# Nanobody designs against a Tepidiphilus response regulator receiver domain

Target, a response regulator receiver domain from Tepidiphilus: MAKKVLVVDGDENIVIALDFLLRRAGYEVAVARDGEEALSLTDSFAPDLILLETVLPKMDGFELCRRLRQDPRHAGRKILFLTARGREIDRAKGLALGADGYLTKPFSTRELLEHMERLLAPGAA

Starting nanobody (VHH), numbered sequentially along the chain: QVQLVESGGGSVQAGGSLRLSCAASGVTSSLVRLGWFRQAPGKQREFVAAISLIDGSTYYADSVKGRFTITRDNAKNTMYLQMDSLKPEDTAVYYCNAKILNEFGLAEDYWGQGTQVTVSS

A model of the two together, with the target as the first chain:
């Protein structure tokens, strides 16, 4: 079965590019452009992986990560930050809030897909 | 082998206190987060508290904020959960959790076997 990926980013150009890339890679994709939409879609779409920008309308990505980790229905979903915030303090914050990885823009297509494959691989494999 | 061992569980009356411990061993890479989760019978496992090993920041579920305190002892690689003003709703198996970076910089979750906490009215 195809893995489900929720892309959370307020930048329309990034969302269009990721949607195209990920569908070509065989993922089922949903898109949220703000943190409130992302919470709603996490419930209805039930993603295996969330690609999450930190700077978002209505609710920033750090707060969204914190909320997802506190909700038992969603606490186990994989979260990979994809963000222009490349400072080590920002990476440390994302990981401390419970993210599974942190990838700074700009990133290569290969780098993103390799991170996603590792996050979605069976834990015992 | 990473191992997480919980201790300190038991039975107490409502309003009482317990202190849980989690000892982490076999950690050979970056340990970035230690935390506590709990699971009551028939319920999903839920977040309780966490501490960042990067900057020492602490995080709590709203249901325990102000009653529970997470701390750690760097020298022993041990964390503690002080649970005060306990309520029957706190009855659950409590699990220690660690997030440890793998060789690819991604965080993996490790879990203890759990310790029972029972709070009677």
């Amino acid at each position: 079965m195809a893995k489900k990926v929720l892309v959370v980013d307020g930048d329309e150009n990034i969302v269009i590019a990721l949607d195209f890339l990920l569908r070509r890679a065989g993922y089922e994709v949903a898109v949220a452009r703000d943190g409130e939409e992302a919470l709603s879609l996490t419930d209805s779409f039930a993603p295996d992986l969330i690609l999450l920008e930190t700077v978002l309308p209505k609710m920033d990505g750090f707060e969204l990560c914190r909320r997802l980790r506190q909700d038992p229905r969603h606490a186990g979903r994989k979260i990979l930050f994809l963000t222009a915030r490349g400072r080590e303090i920002d990476r440390a914050k994302g990981l401390a809030l419970g993210a599974d990885g942190y990838l700074t823009k700009p990133f290569s297509t290969r780098e993103l897909l390799e991170h996603m494959e590792r996050l979605l691989a069976p834990g015992a494999a | 082998q990473v191992q997480l061992v919980e201790s300190g569980g038991g039975s107490v009356q409502a309003g009482g206190s317990l202190r849980l411990s989690c000892a982490a061993s076999g950690v050979t890479s970056s340990l970035v987060r230690l935390g506590w989760f709990r699971q009551a019978p028939g319920k999903q496992r839920e977040f309780v508290a966490a501490i960042s090993l990067i900057d020492g920041s602490t995080y709590y579920a709203d249901s325990v904020k102000g009653r529970f305190t997470i701390t750690r002892d760097n020298a022993k690689n041990t964390m503690y959960l002080q649970m005060d003003s306990l309520k029957p709703e706190d009855t659950a198996v409590y699990y220690c959790n660690a997030k440890i970076l793998n060789e690819f910089g991604l965080a993996e979750d490790y879990w203890g076997q759990g310790t029972q906490v029972t709070v009677s009215s």

Every structure and outcome here comes from prediction, and no binding has been measured.

## Design 1: K99R and F104L

Together, the CDR3 mutations K99R and F104L are predicted to be deleterious relative to the starting nanobody, which is the first parent (the best design so far). In the parent, binder K99 rests against target G98 and forms a salt bridge with target D100, while lying near the like charge of target R69. Binder F104 packs against target R118.

Arginine keeps the positive charge in a longer side chain, and leucine replaces an aromatic ring with a smaller aliphatic group. The double mutant cannot be placed reliably on the target, so its contacts are unknown and neither mutation can be blamed individually. The parent is kept.

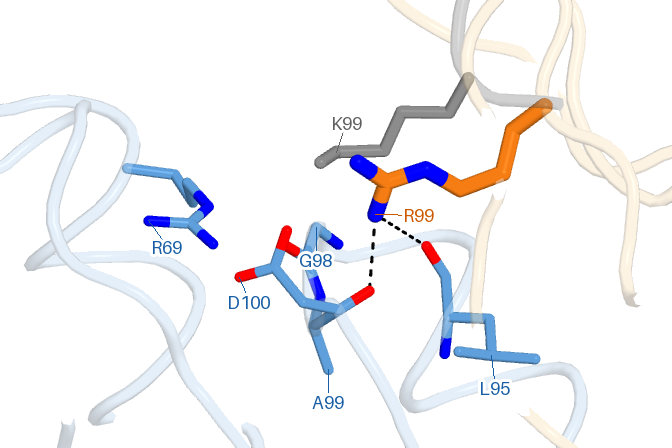
K99R near target R69, L95, G98, A99 and D100, with the old side chain in gray, the new one in orange and target residues in blue. Each close-up shows one of several predicted models, with close polar atoms joined by dashes; the description keeps to bonds found in a majority of the models.

## Design 2: L106P and D109S

The pairing of L106P with D109S, both in CDR3, is predicted to be deleterious. Binder L106 lies against H115, R118 and L119 on a target helix, and binder D109 sits close to the similarly charged target D100.

Serine should relieve that repulsion, but proline shortens the hydrophobic side chain and restricts the backbone. The cost of proline may outweigh any electrostatic gain, although the model finds no dependable binding mode with which to check this. Both mutations are dropped.

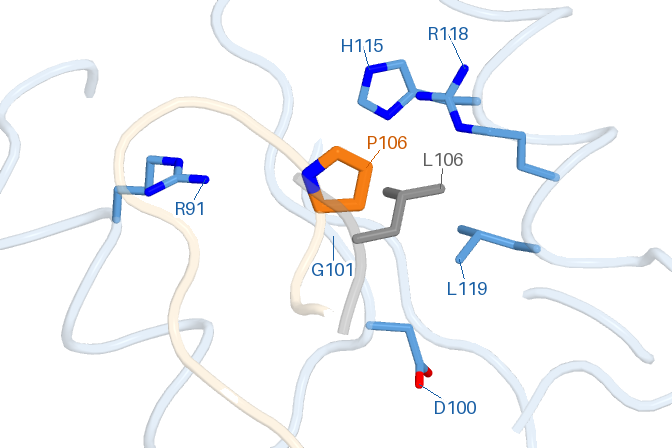
L106P beside target D100, G101, H115, R118 and L119.

## Design 3: K99R and L101A

Combining K99R with L101A in CDR3 is predicted to be strongly beneficial. Binder R99 keeps the lysine's contact with target G98, but gives up the salt bridge to target D100 and no longer sits close to target R69. It instead hydrogen bonds to the backbone of target L95, G98 and A99, where a helix runs into a loop. A guanidinium group suits such a site because it can donate to several carbonyl oxygens at once.

Binder L101 only grazes target R91 and L95, and the alanine just brushes L95. Elsewhere, binder V32 in CDR1 now packs against target A92, L95 and A96, perhaps because the smaller residue lets the nanobody settle closer. Binder R33 loses its packing on target G98, binder F104 leaves target R118, and binder D109 no longer crowds target D100. This design cannot divide the credit between its mutations, and both carry forward in the new parent.

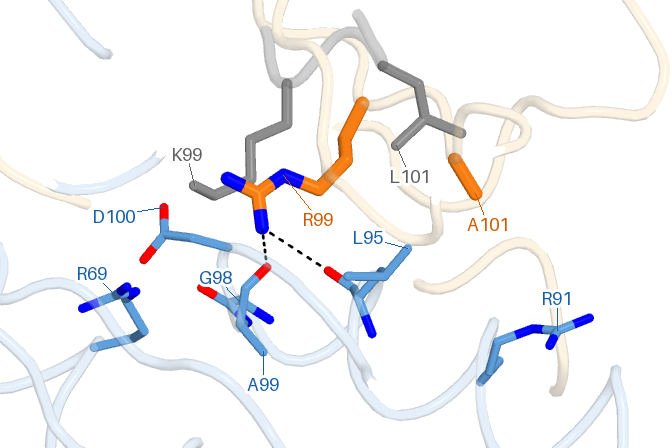
K99R and L101A with target R69, R91, L95, G98, A99 and D100.

## Design 4: N102G

N102G in CDR3 is predicted to be beneficial. Neither asparagine nor glycine makes a lasting contact with the target here, so the contacts do not explain the gain. Glycine allows backbone angles that other residues disfavor and may help the loop turn. The mutation joins the parent.

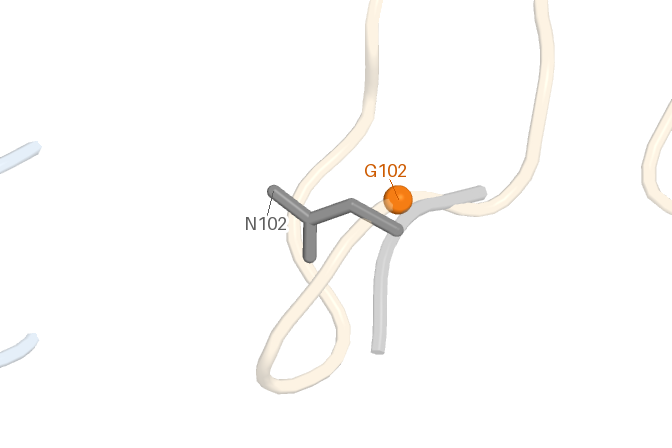
N102G, with no target residue near enough to be drawn.

## Design 5: A107L

A strongly deleterious effect is predicted for A107L. In the parent, this CDR3 alanine packs against target D100 and forms a backbone-to-backbone hydrogen bond with it. Such a bond brings the main chains close together, probably leaving too little room for a branched leucine. That remains an inference, since the mutant has no reliable modelled position on the target. A107 stays.

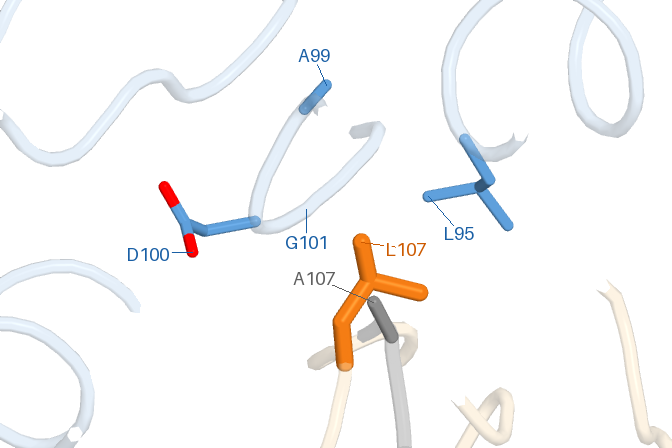
A107L next to target L95, A99, D100 and G101.

## Design 6: F104L

On its own, F104L is predicted to be neutral. Binder F104 now meets target H115 through a backbone hydrogen bond, which leucine preserves, so the ring appears dispensable. The parent keeps F104.

Both mutations of design 1 have now appeared in designs that fare well or no worse. The earlier result may therefore depend on their combination, or on the L101 and N102 then present in the binder.

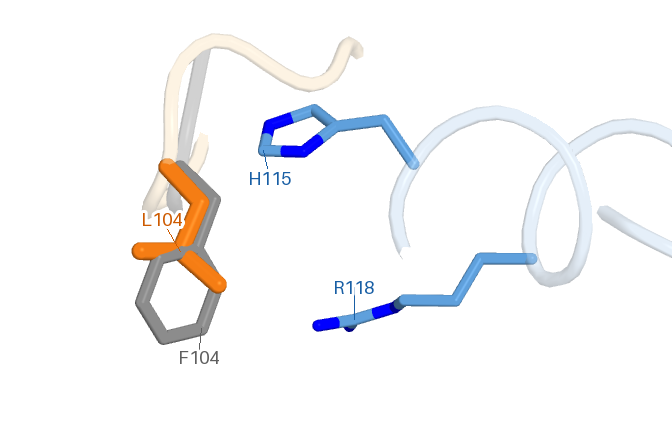
F104L alongside target H115 and R118.

## Design 7: Y59M

The CDR2 mutation Y59M is predicted to be beneficial. Tyrosine and methionine both pack against target R66 and L97, and the mutant adds packing between binder framework residue D62 and target Q70.

A slim, flexible methionine may fit the leucine and the aliphatic stem of the arginine better than a rigid ring does, letting the adjacent framework approach the target. This design becomes the parent.

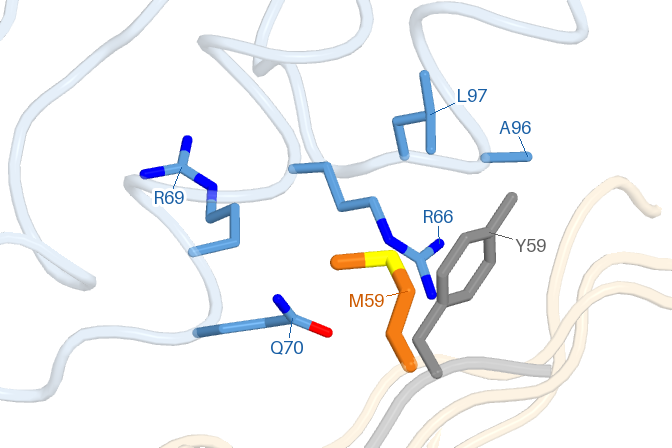
Y59M among target R66, R69, Q70, A96 and L97.

## Design 8: R33G

Removing a CDR1 side chain with R33G is predicted to be neutral. Binder R33 packs against target A96, whereas glycine has no persistent contact. Binder M59 picks up target Q70, and binder L106 loses target R118.

Either these shifts balance or the arginine contributes little in this parent. R33 is retained.

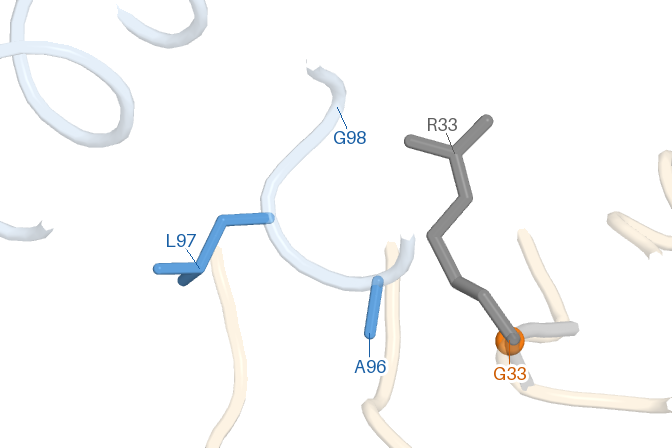
R33G facing target A96, L97 and G98.

## Design 9: R33F and L106F

Introducing R33F in CDR1 and L106F in CDR3 is predicted to be strongly deleterious. Binder F33 contacts target A96 as the arginine does. Binder F106 keeps the leucine's contacts with target H115 and R118 and also reaches L119.

No partner is lost at either position, so the contacts do not account for the drop. One or both rigid rings may fit poorly, but the design cannot tell which. Neither mutation is kept.

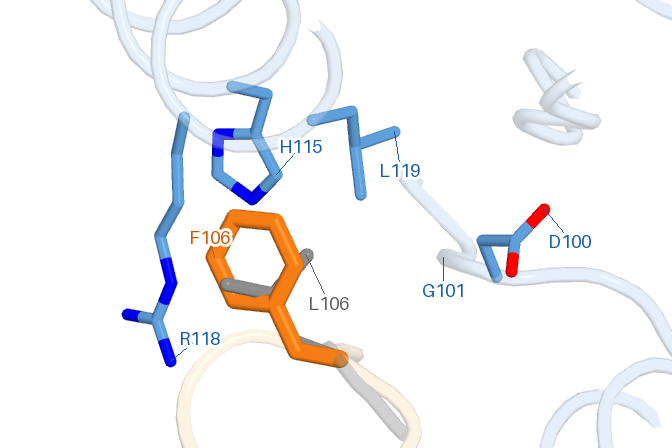
L106F against target D100, G101, H115, R118 and L119.

## Design 10: S52W

S52W in CDR2 is predicted to be strongly deleterious. The parent's small serine makes only glancing contact with target A96, and with tryptophan the model no longer settles on a complex.

A light contact need not mean that there is space to fill. The indole probably collides with the target helix around A96 or displaces neighboring binder residues. The parent is unchanged.

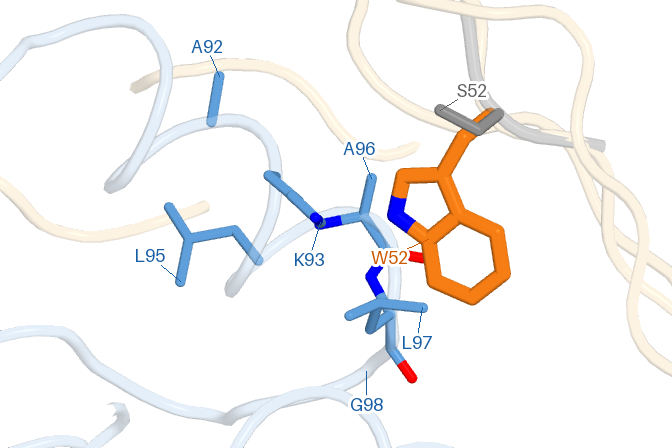
S52W laid onto the parent's pose, near target A92, K93, L95, A96, L97 and G98.

## Design 11: R99I

For R99I in CDR3, the predicted effect is deleterious. The arginine's hydrogen bonds to the backbone of target L95, G98 and A99 disappear, and isoleucine only skims L95 and G98. Binder M59 gains packing on target Q70 while binder D62 loses it.

A short hydrophobic side chain has nothing to donate to the exposed carbonyls, which likely explains the loss. The parent keeps R99.

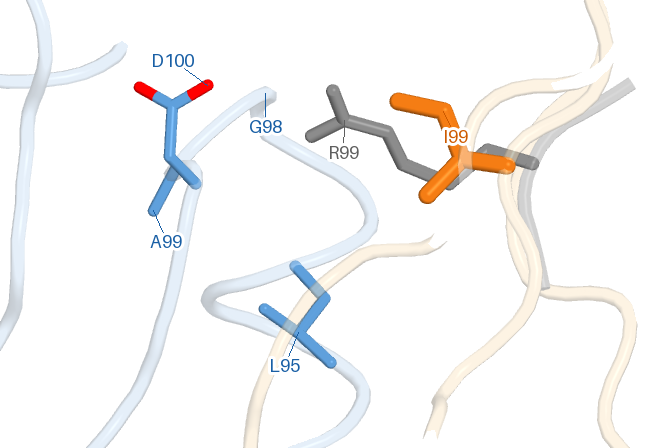
R99I by target L95, G98, A99 and D100.

## Design 12: M59Y and R99K

Restoring the starting residues with M59Y in CDR2 and R99K in CDR3 is predicted to be strongly deleterious. Binder Y59 still packs against target R66 and L97. Binder K99 still touches target G98 but makes none of the arginine's hydrogen bonds.

Binder R33 now hydrogen bonds to the backbone of target A96 and L97 and packs against G98, evidently without making up the difference. Binder D62 loses both its backbone hydrogen bond and its packing with target Q70, and moves away from the like charge of target D71. Both positions may contribute, and neither reversion is adopted.

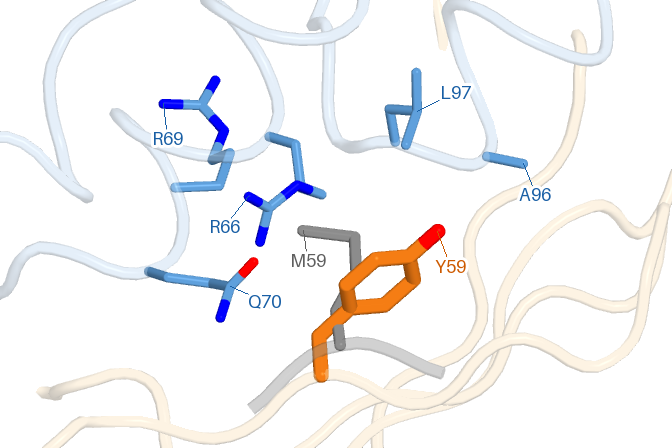
M59Y with target R66, R69, Q70, A96 and L97.

## Design 13: R99K

R99K alone is predicted to be deleterious, though less so than when paired with M59Y. Lysine again keeps only the packing on target G98. Binder R33 gains a hydrogen bond to the backbone of target A96 and contact with G98, while binder D62 stops packing on target Q70 and withdraws from D71.

This isolates the value of arginine in the current parent. Since isoleucine and lysine both fall short, the site seems to need the reach and hydrogen-bond geometry of guanidinium, beyond positive charge alone. The milder loss than in design 12 also supports methionine at binder position 59. R99 remains.

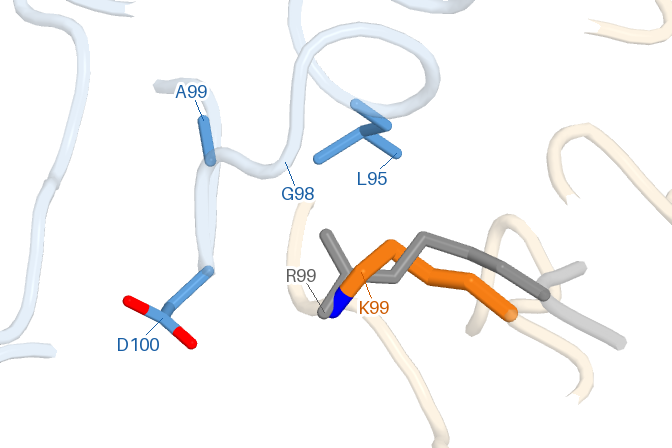
R99K close to target L95, G98, A99 and D100.

## Design 14: R33D and G105S

R33D in CDR1 with G105S in CDR3 is predicted to be strongly deleterious. In the parent, binder R33 touches target A96, and binder G105 forms a backbone-to-backbone hydrogen bond with Y102 on a target strand. The mutant yields no trustworthy docked structure.

Because R33G is tolerated, loss of the arginine alone is an unlikely cause. Aspartate may be repelled by nearby target carbonyls, or serine may disturb the close backbone pairing. These possibilities cannot be separated, and both mutations are discarded.

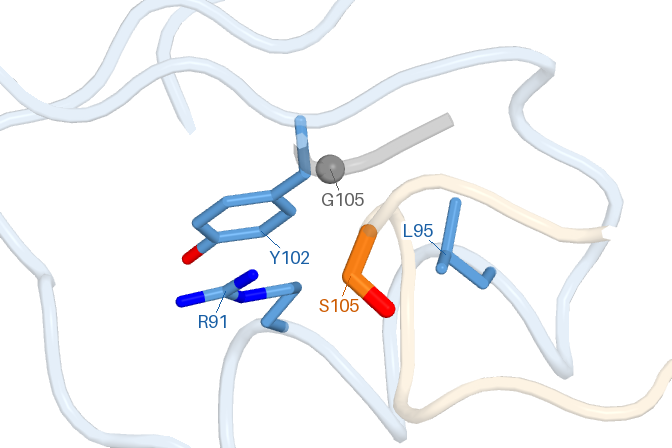
G105S laid onto the parent's pose, near target R91, L95 and Y102.

## Design 15: F104W

Enlarging the CDR3 ring with F104W is predicted to be neutral. Tryptophan keeps the backbone hydrogen bond to target H115 and adds packing against target E114 and H115, with no clear benefit.

Leucine, phenylalanine and tryptophan perform similarly here, suggesting that the backbone matters more than the side chain. The parent keeps F104.

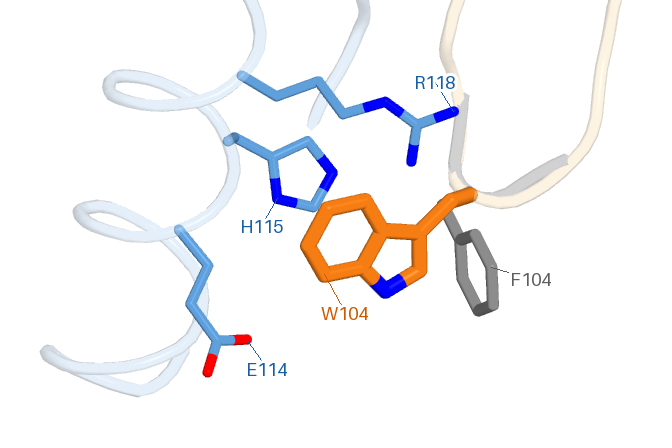
F104W next to target E114, H115 and R118.

## Final design

The best design overall is design 7, which carries Y59M, K99R, L101A and N102G. It is predicted to be a large improvement on the starting nanobody, and its interface is modelled with confidence.

Final sequence: QVQLVESGGGSVQAGGSLRLSCAASGVTSSLVRLGWFRQAPGKQREFVAAISLIDGSTMYADSVKGRFTITRDNAKNTMYLQMDSLKPEDTAVYYCNARIAGEFGLAEDYWGQGTQVTVSS

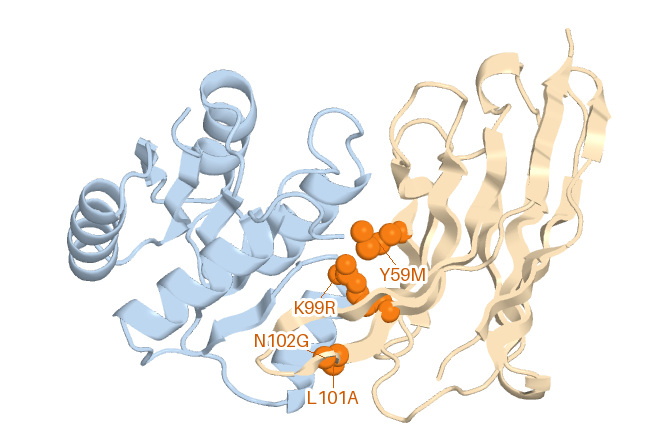
The final complex, with the target in pale blue, the binder in pale orange and side chains that differ from the start as orange spheres.

## What the predictions favor against this target

The predictions favor arginine at binder position 99, donating hydrogen bonds to the backbone of target L95, G98 and A99. Neither lysine nor isoleucine replaces it. Alongside it, binder V32 and I54 give compact hydrophobic cover to the target helix around A92, although neither is varied here. At binder position 59, flexible methionine is preferred to tyrosine against target R66 and L97, with binder T58, Y60 and D62 hydrogen bonding through their backbones to target R66 and Q70.

CDR3 also relies on its backbone, with binder G105 bonding to target Y102 and binder A107 to target D100, while binder L106 covers target H115 and R118. Small residues suit much of this loop: alanine at 107, glycine at 102 and alanine at 101, the last tested only together with K99R. Binder position 104 accepts hydrophobic side chains of varied size, and position 33 tolerates losing its side chain.

The clearest thing to avoid is bulk at binder positions 52 and 107, where the fit appears tight. L106P, L106F, G105S, D109S, R33F and R33D occur only in pairs predicted to be deleterious, so they warrant caution without being individually ruled out.